The target is a DUF167 domain-containing protein from Chaetomiaceae.

Target sequence: MASRAIWYELAAKQAARNTLFLRCDITTGAPTSRQGIIAITEPAIKISVAAPARERRANHAVVKVLAEALNLRESNVQIIRGIKSRVKTFTAQGWWIDEPGEDRCLRRVLEYLEEARLNGGRRR

Starting nanobody, numbered sequentially rather than by an antibody scheme: EVQLQASGGGLVQAGGSLRLSCAASRSNPRIISMGWYRQAPGKQRELVASIIGETFTLYPDSVKGRFAISRDNAENTVYLQMNSLKPEDTAVYYCNTRGSRGRDFWGQGTQVTVSS

Backbone model:
């Protein structure tokens, strides 16, 4: 079956947290003015980073992009797959991800990503 | 201030179709998403369709394949085409928009009643 760009898993028990999953397609070495989310597609979120194609720096740059877009701390976003690959999977956790309602959560994720995409052509 | 007007509800036989529309009274170039919710008596309001940006759509499984959301950006209008309607689709349907920084605007609801 085709992979989706975003999905999430409900906490198994009361003490656990919901986890958001994001599949991303990464372009490295981009000009700083084009760093950010460049497209949101069904199989992947396309992200461009200025960091060189060195796995640690590129992965950290993507964590920064995602955390800022999702209004989360960087410590709440982690790479779990594709450390050395262009296609990577990240997890995120946070208070608004723990709120009930999968469809509402996914809509909010996409809204945050779209807002970040629209702002991505402007320097901060 | 954004004001939303929803229309197109009514009474329809099971298996029938309705098209809802919701127009914003003022243009807002920073609209991030538009959507439709419904609420039946005694139930919580639930999302039934969203369009994020211009083209990315979401539907819960209960309506997927039967409902279609679309957006006319020139008129700031969102539509919900509802096909193969079932009695369990009976509810008040509300539209909303979300702007930059999470500002929500809601329309007045429109009643949809599907008879068996």
């Amino acid at each position: 079956m085709a992979s989706r760009a975003i999905w999430y898993e409900l906490a198994a028990k009361q003490a656990a947290r919901n986890t958001l999953f994001l599949r991303c397609d990464i372009t490295t070495g981009a000009p700083t003015s084009r760093q950010g989310i460049i497209a949101i597609t069904e199989p992947a979120i396309k992200i461009s980073v200025a960091a060189p194609a060195r796995e640690r720096r590129a992965n950290h740059a993507v964590v920064k992009v995602l955390a800022e877009a999702l209004n989360l701390r960087e410590s709440n976003v982690q790479i779990i797959r594709g450390i050395k690959s262009r296609v990577k999977t990240f997890t995120a956790q946070g208070w608004w991800i723990d709120e009930p309602g999968e469809d509402r959560c996914l809509r909010r994720v996409l809204e945050y990503l779209e807002e970040a995409r629209l702002n991505g052509g402007r320097r901060r | 201030e954004v004001q939303l007007q929803a229309s197109g509800g009514g009474l329809v036989q099971a298996g029938g179709s309705l098209r809802l529309s919701c127009a914003a009274s003022r243009s807002n170039p920073r609209i991030i998403s538009m959507g439709w919710y419904r609420q039946a008596p005694g139930k919580q309001r639930e999302l039934v369709a969203s369009i994020i940006g211009e083209t990315f759509t979401l539907y819960p499984d209960s309506v997927k394949g039967r409902f279609a959301i679309s957006r006319d950006n020139a008129e700031n209008t969102v539509y919900l085409q509802m096909n193969s309607l079932k009695p369990e689709d009976t509810a008040v349907y509300y539209c909303n928009t979300r702007g930059s920084r999470g500002r929500d605007f809601w329309g007045q609801g429109t009643q949809v009643t599907v008879s068996s």

All structures and outcomes here are computed predictions, and none has been checked by experiment.

The first step, Ser33→Tyr + Ser100→Phe, is predicted to be strongly deleterious. The nanobody's Ser33, in CDR1, hydrogen bonds to the target's Arg107 and Glu111, while Ser100, in CDR3, only grazes target Glu115. With aromatic rings at both sites, no reliable complex emerges. Crowding against the target helix is plausible, though either ring could be responsible.

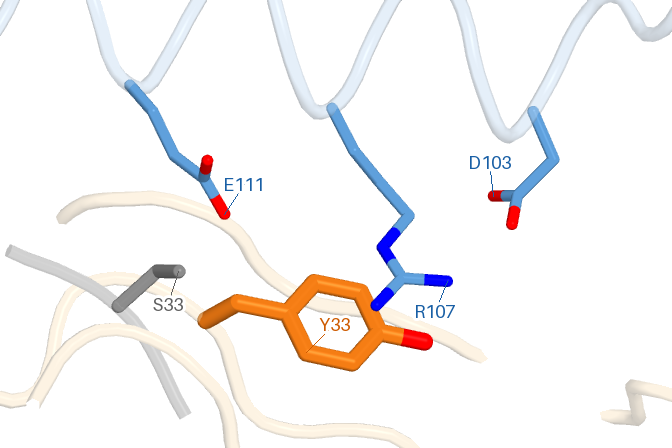
Ser33→Tyr near target Asp103, Arg107 and Glu111, with the old side chain gray, the new one orange and target residues blue. Each close-up shows one of several predicted models, with close polar atoms joined by dashes; the description keeps to bonds found in a majority of the models.

Gly53→Ala + Phe56→Tyr, both in CDR2, gives a better predicted binder. Ala53 rests against target Ile40 and Glu114, where glycine hardly made contact. Tyr56 keeps the ring's contacts with target Ile40, Thr41, Glu42 and Leu110 and adds Arg4, to which the binder's Thr57 now makes a backbone hydrogen bond. Both small additions seem to extend an existing fit, and the pair becomes the baseline.

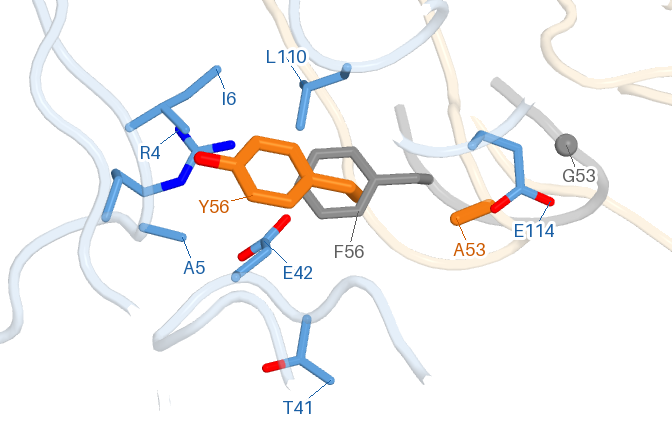
Phe56→Tyr and Gly53→Ala with target Arg4, Ile40's neighbors Thr41 and Glu42, Leu110 and Glu114.

Ile32→Arg + Ser50→Asp + Tyr56→Asp + Asn96→Asp makes a much poorer predicted binder, with no dependable binding mode. Acids at 50 and 96 might seem suited to the target's Arg107, which both original residues touch. But the set also puts charges in place of Ile32 and Tyr56, which cover much of the target surface, and that may outweigh any attraction.

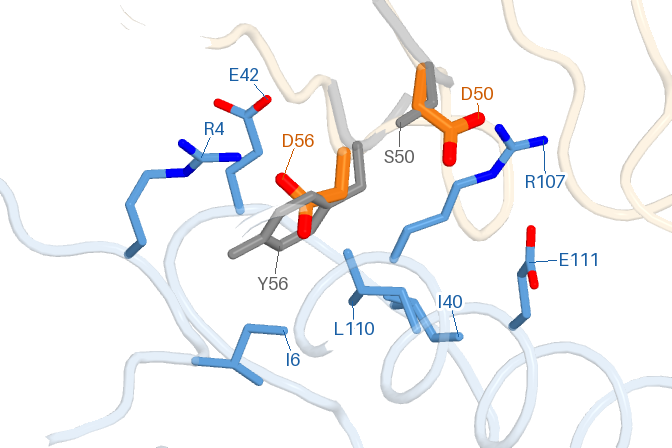
Tyr56→Asp and Ser50→Asp, overlaid on the baseline pose, with target Arg4, Ile40, Glu42, Arg107 and Leu110.

With Gly35→Pro + Leu58→Pro + Ser100→Arg + Gly102→Ala, the predicted effect is severely deleterious. Leu58 had lain against target Leu106, Arg107 and Leu110, while the other three were peripheral. The variant cannot be placed reliably, perhaps because prolines disrupt the nanobody's strands.

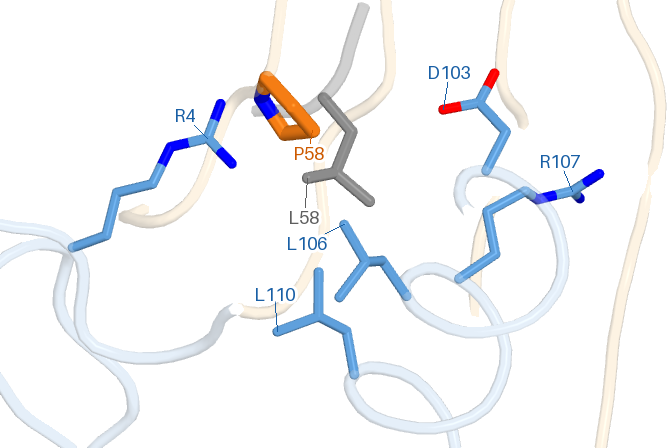
Leu58→Pro beside target Asp103, Leu106, Arg107 and Leu110.

Arg30→Tyr + Thr55→Ile yields a poorer predicted binder. Position 30, in CDR1, trades contact with target Leu118 for Arg122, and Ile55 stays at the fringe. Tyr56 gains a hydrogen bond to the backbone of target Thr41 but leaves Arg4, and the binder's Ser33 and Ser50 lose contacts with Arg107. The losses apparently outweigh the gains.

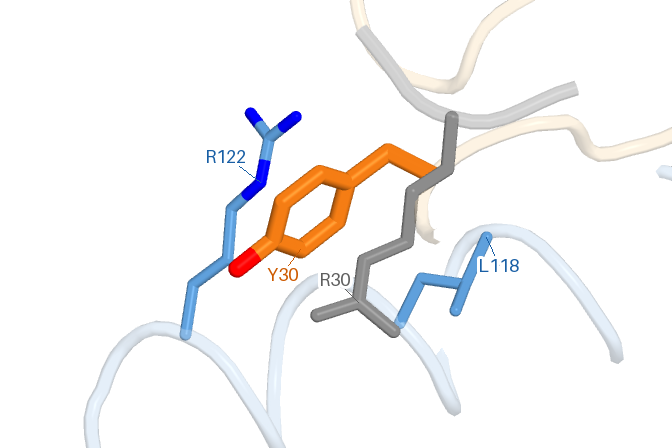
Arg30→Tyr with target Leu118 and Arg122.

Ser33→Gly + Ile52→Asn + Leu58→Phe + Asp104→Glu is predicted to be beneficial. Where Ile52 simply leaned on target Leu110 and Glu114, Asn52 hydrogen bonds to Glu114 and to the backbone of Ile40, bridging a helix and a strand. Phe58 lies over target Asp103 and Arg107, and the binder's Ile31 gains a backbone hydrogen bond to Arg117. Gly33 gives up serine's hydrogen bonds, and position 104 has no lasting contact either way. The bridge is an appealing explanation, but no mutation is isolated. All four join the baseline.

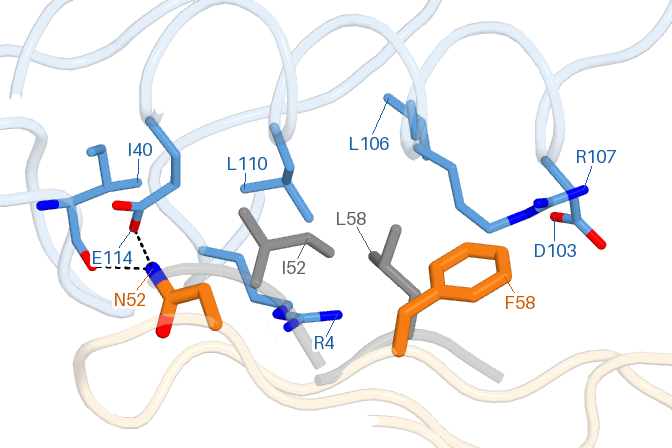
Leu58→Phe and Ile52→Asn with target Ile40, Asp103, Arg107, Leu110 and Glu114.

On its own, Arg98→Lys produces a better predicted binder and is carried forward. Both side chains form a salt bridge from CDR3 to target Glu111, but lysine also nestles against that residue. Its slimmer tip may fit more closely while keeping the charge.

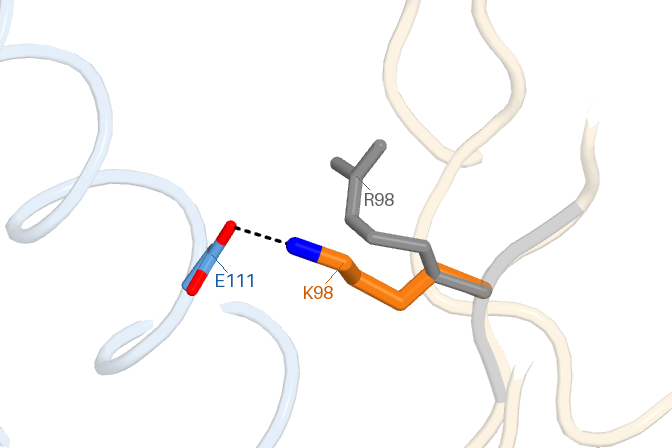
Arg98→Lys opposite target Glu111.

Asn52→Lys + Thr55→Asp + Tyr59→Trp + Gly102→Leu is predicted to be highly deleterious, and no convincing complex forms. Lysine could in principle pair with target Glu114, but it is probably too long to reproduce the Asn52 bridge. The other three sites had only glancing contacts, though Asp55 brings a like charge toward target Glu42.

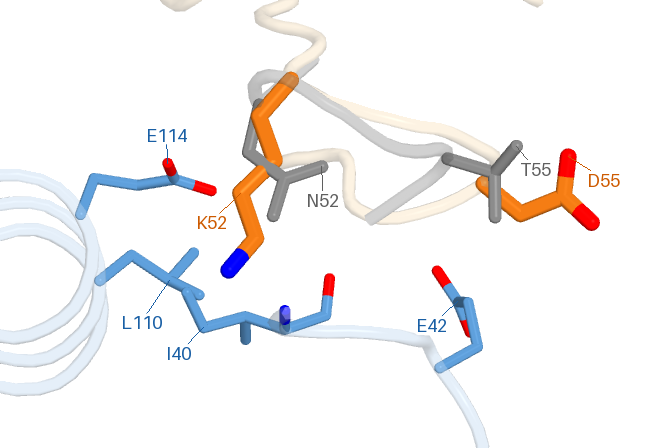
Asn52→Lys and Thr55→Asp, overlaid on the baseline pose, with target Ile40, Glu42, Leu110 and Glu114.

A far poorer predicted binder comes from Ile32→Val + Asn52→Gly + Phe58→Val + Tyr59→Gln. Val32 actually touches more of the target helix, and position 59 remains marginal. But Gly52 loses both hydrogen bonds, and Val58 keeps only target Leu106, dropping Asp103 and Arg107. Backbone hydrogen bonds to target Arg117 and Glu42 also vanish. Shrinking the CDR2 side chains likely leaves the interface underfilled.

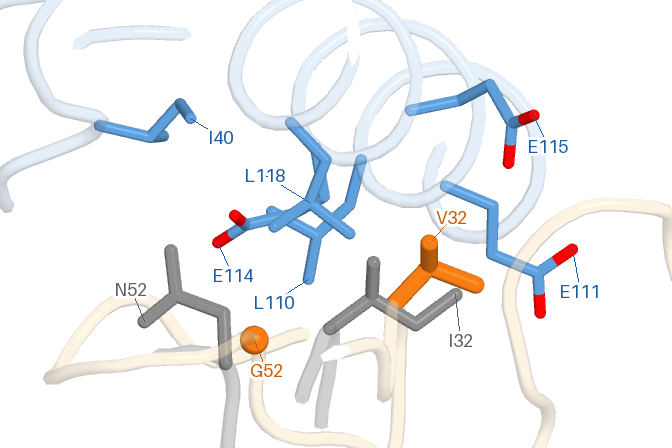
Ile32→Val and Asn52→Gly with target Ile40, Leu110, Glu111, Glu114 and Glu115.

Ile32→Asn + Arg101→Asp is strongly deleterious in the prediction. The nanobody shifts, and position 32 moves from target Glu114 to Leu118. Asp101 loses the backbone hydrogen bond that Arg101 made to target Glu115, possibly through charge repulsion. The binder's Arg30 and Ile31 lose their hold on the helix end, and its Glu54 lands unfavorably near target Glu114.

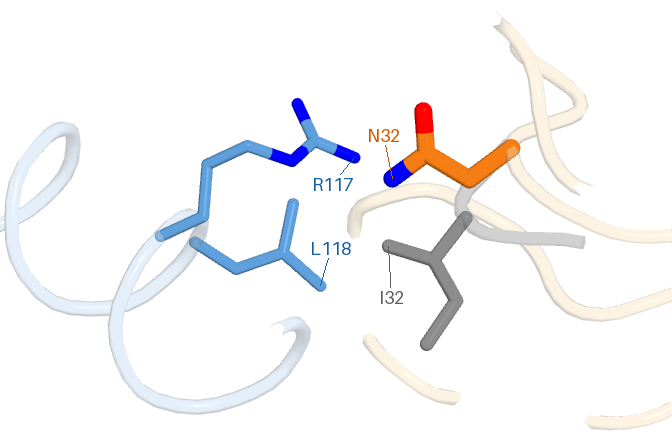
Ile32→Asn with target Arg117 and Leu118, the earlier binder overlaid on the new pose.

The single mutation Lys98→Gln gives a much poorer predicted binder, without a trustworthy docking arrangement. Glutamine is fairly long and polar, but it cannot form lysine's salt bridge to target Glu111. Since arginine also works here, positive charge appears to be the essential feature.

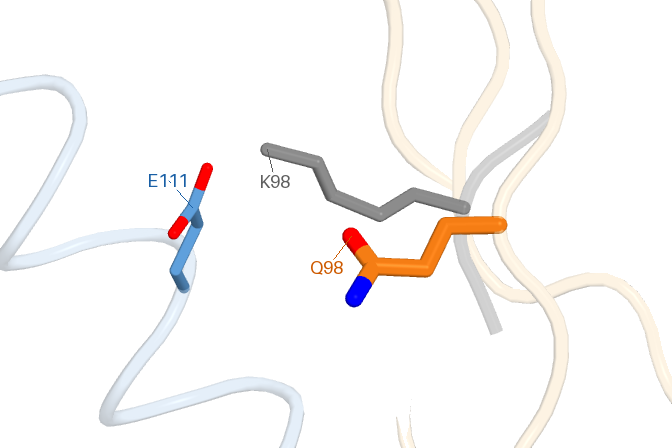
Lys98→Gln, overlaid on the baseline pose, opposite target Glu111.

For Tyr56→Lys + Thr57→Pro + Tyr59→Ile + Ser100→Lys, the prediction is sharply deleterious, with no settled placement on the target. In the baseline, Tyr56 sits among target Arg4, Ile6, Thr41, Glu42 and Leu110, and Thr57 makes backbone hydrogen bonds to Arg4 and Glu42. Losing the ring and a backbone NH probably undoes this patch. Ser100's hydrogen bond to target Glu115 is also at stake.

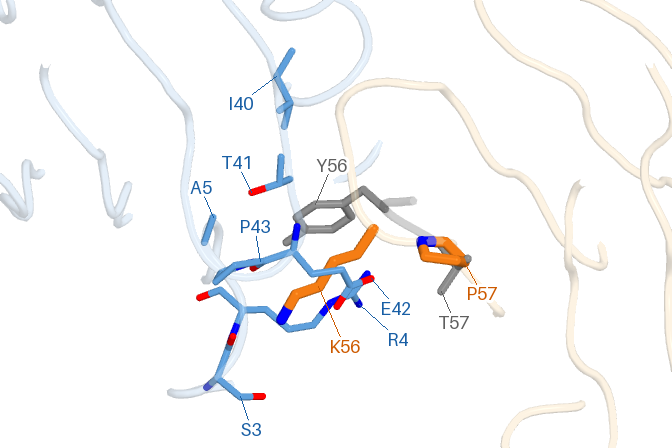
Tyr56→Lys and Thr57→Pro, overlaid on the baseline pose, with target Arg4, Ile40, Thr41 and Glu42.

Phe58→Asp alone makes a far poorer predicted binder. The ring covered target Asp103, Leu106 and Arg107, whereas aspartate holds no lasting contact. Despite the nearby arginine, this site seems to want nonpolar bulk, and target Asp103 may repel another acid.

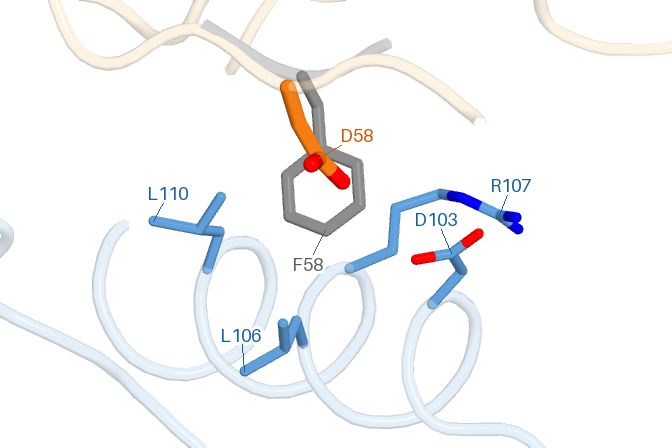
Phe58→Asp with target Asp103, Leu106, Arg107 and Leu110.

Asn52→Arg + Ala53→Asn + Gly99→Met + Gly102→Tyr is predicted to be very deleterious, leaving the binding mode unresolved. It removes the Asn52 bridge and enlarges three small residues that skim target Glu114, Glu115 and Arg117. There may be too little room along the helix, though the glycines could also matter for CDR3's shape.

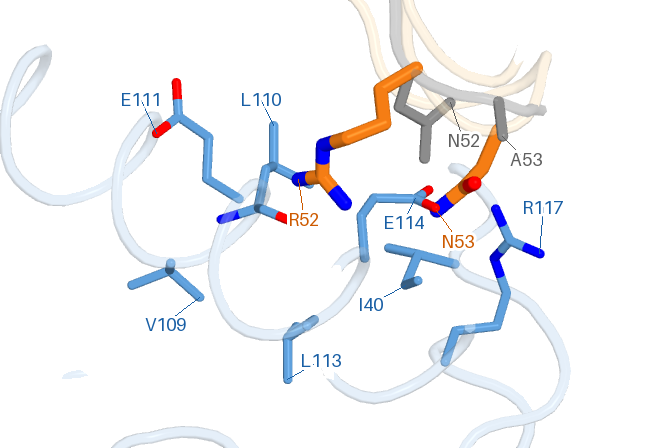
Asn52→Arg and Ala53→Asn, overlaid on the baseline pose, with target Ile40, Leu110, Glu114 and Arg117.

Phe58→Ile is predicted to be neutral, so the baseline keeps phenylalanine. Isoleucine covers the same target Asp103, Leu106 and Arg107 and adds Leu110, while the binder's Ile31 loses its hydrogen bond to Arg117. Taken with the aspartate result, this suggests that position 58 needs a sizable hydrophobic group, which does not have to be aromatic.

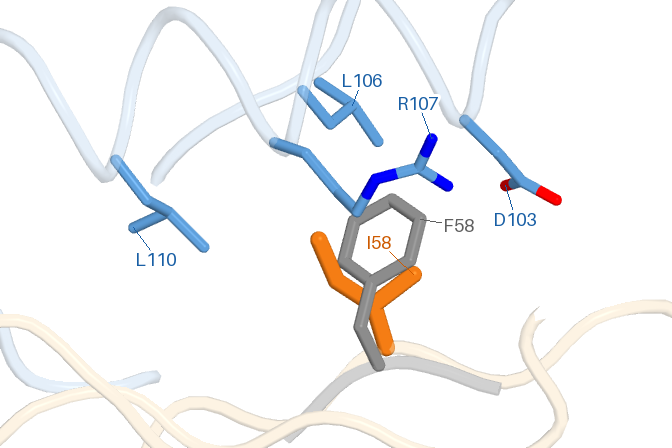
Phe58→Ile with target Asp103, Leu106, Arg107 and Leu110.

Ala53→Val + Glu54→Met + Thr57→His + Tyr59→Leu results in a much poorer predicted binder that finds no reliable position. Glu54 had rested on target Ala39 and Ile40, Ala53 lay just beside Glu114 and Arg117, and Thr57 bonded through its backbone. Reshaping this part of CDR2 may disturb its fit, but the contacts do not identify a cause.

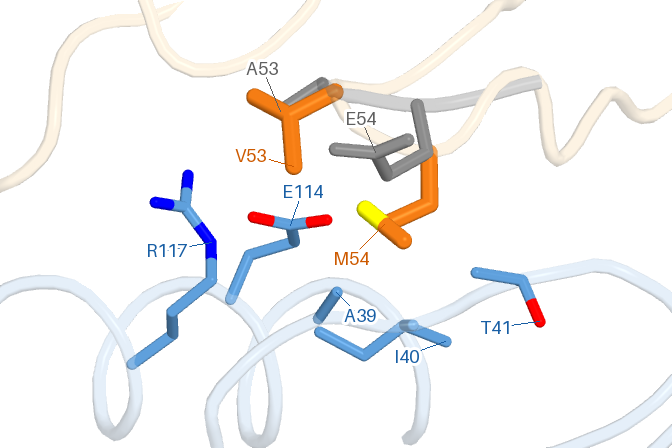
Glu54→Met and Ala53→Val, overlaid on the baseline pose, with target Ala39, Ile40, Glu114 and Arg117.

Asn28→Ile + Asn52→Val + Tyr56→Phe + Lys98→Arg comes out neutral in the prediction and is not adopted. Val52 replaces the hydrogen-bonded bridge with contacts to target Leu110 and Glu111. Phe56 loses target Arg4 and Ile6 but keeps Thr41, Glu42 and Leu110, and Arg98 preserves the salt bridge. Position 28 stays clear of the interface. A new salt bridge from the binder's Glu54 to target Arg117 may help offset the losses. Evidently the Asn52 bridge is not indispensable.

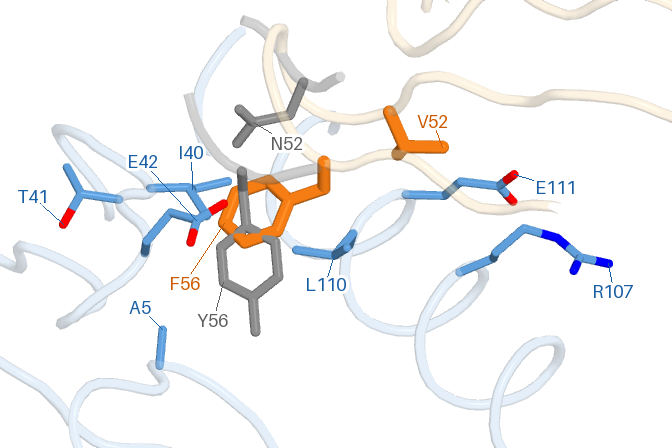
Tyr56→Phe and Asn52→Val with target Ile40, Thr41, Glu42, Leu110 and Glu111.

The combination Ile31→Leu + Glu54→Leu + Tyr56→Phe + Gly102→Pro is predicted to be strongly deleterious, and no credible complex is found. Phe56 has been tolerated in other designs, so suspicion falls on the rest. Ile31 bonded to target Arg117 through its backbone, Glu54 lay on Ala39 and Ile40, and proline could distort CDR3 near Glu115.

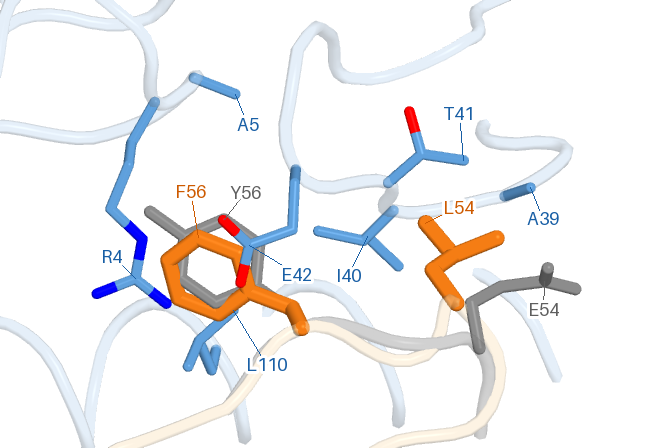
Tyr56→Phe and Glu54→Leu, overlaid on the baseline pose, with target Ala39, Ile40, Thr41, Glu42 and Leu110.

Pro29→Ile + Thr55→Arg + Ser100→Asn + Arg101→Ile gives a far poorer predicted binder, again with no well-defined complex. Pro29 and Thr55 only brushed the target, but Ser100 and the Arg101 backbone both hydrogen bonded to its Glu115. Altering that pair, and removing a positive charge near an acidic surface, may release CDR3.

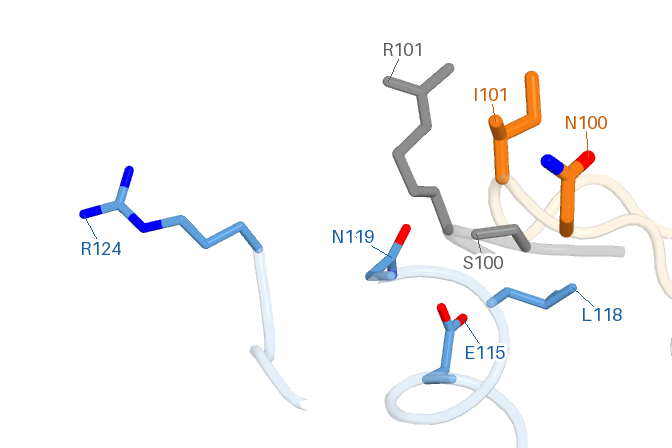
Arg101→Ile and Ser100→Asn, overlaid on the baseline pose, with target Glu115, Leu118, Asn119 and Arg124.

The best design overall carries Ser33→Gly + Ile52→Asn + Gly53→Ala + Phe56→Tyr + Leu58→Phe + Arg98→Lys + Asp104→Glu. It is a far better predicted binder than the starting nanobody, and its interface is modelled with confidence.

Its sequence: EVQLQASGGGLVQAGGSLRLSCAASRSNPRIIGMGWYRQAPGKQRELVASINAETYTFYPDSVKGRFAISRDNAENTVYLQMNSLKPEDTAVYYCNTKGSRGREFWGQGTQVTVSS

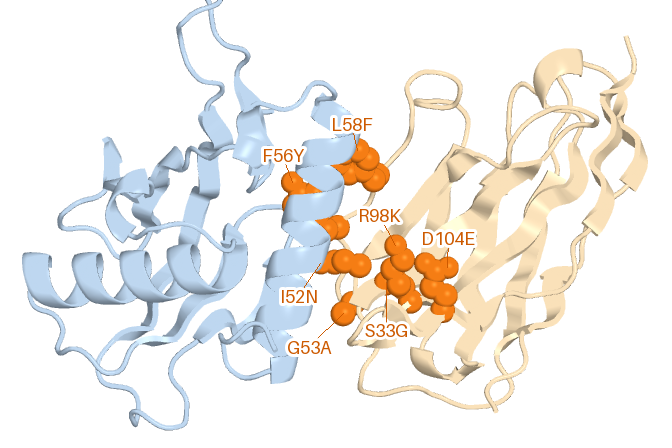
The whole final complex, with the target pale blue, the binder pale orange and side chains that differ from the start as orange spheres.

The predictions favor a binder that follows the target's helix from Asp103 to Asn119 and also covers the neighboring Ala39 to Glu42 segment. The clearest preferences are a positive charge at binder position 98, ideally lysine, opposite target Glu111, and a large hydrophobic side chain at 58, phenylalanine or isoleucine, over target Leu106 and Arg107. Evidence from combined mutations supports an aromatic ring at 56, near target Glu42 and Leu110, and a compact residue at 52, where asparagine links target Ile40 to Glu114 and valine can also serve. Binder Arg30, Ile31 and Ile32 hold the end of the helix, while Ser100 and Arg101 engage target Glu115.

The changes to avoid most clearly are neutralizing position 98 and putting an acid at 58. More tentatively, the predictions disfavor charges at 56, long basic residues at 52, new prolines at the interface, and extra bulk at small residues facing the helix, such as 33, 53, 100 and 102.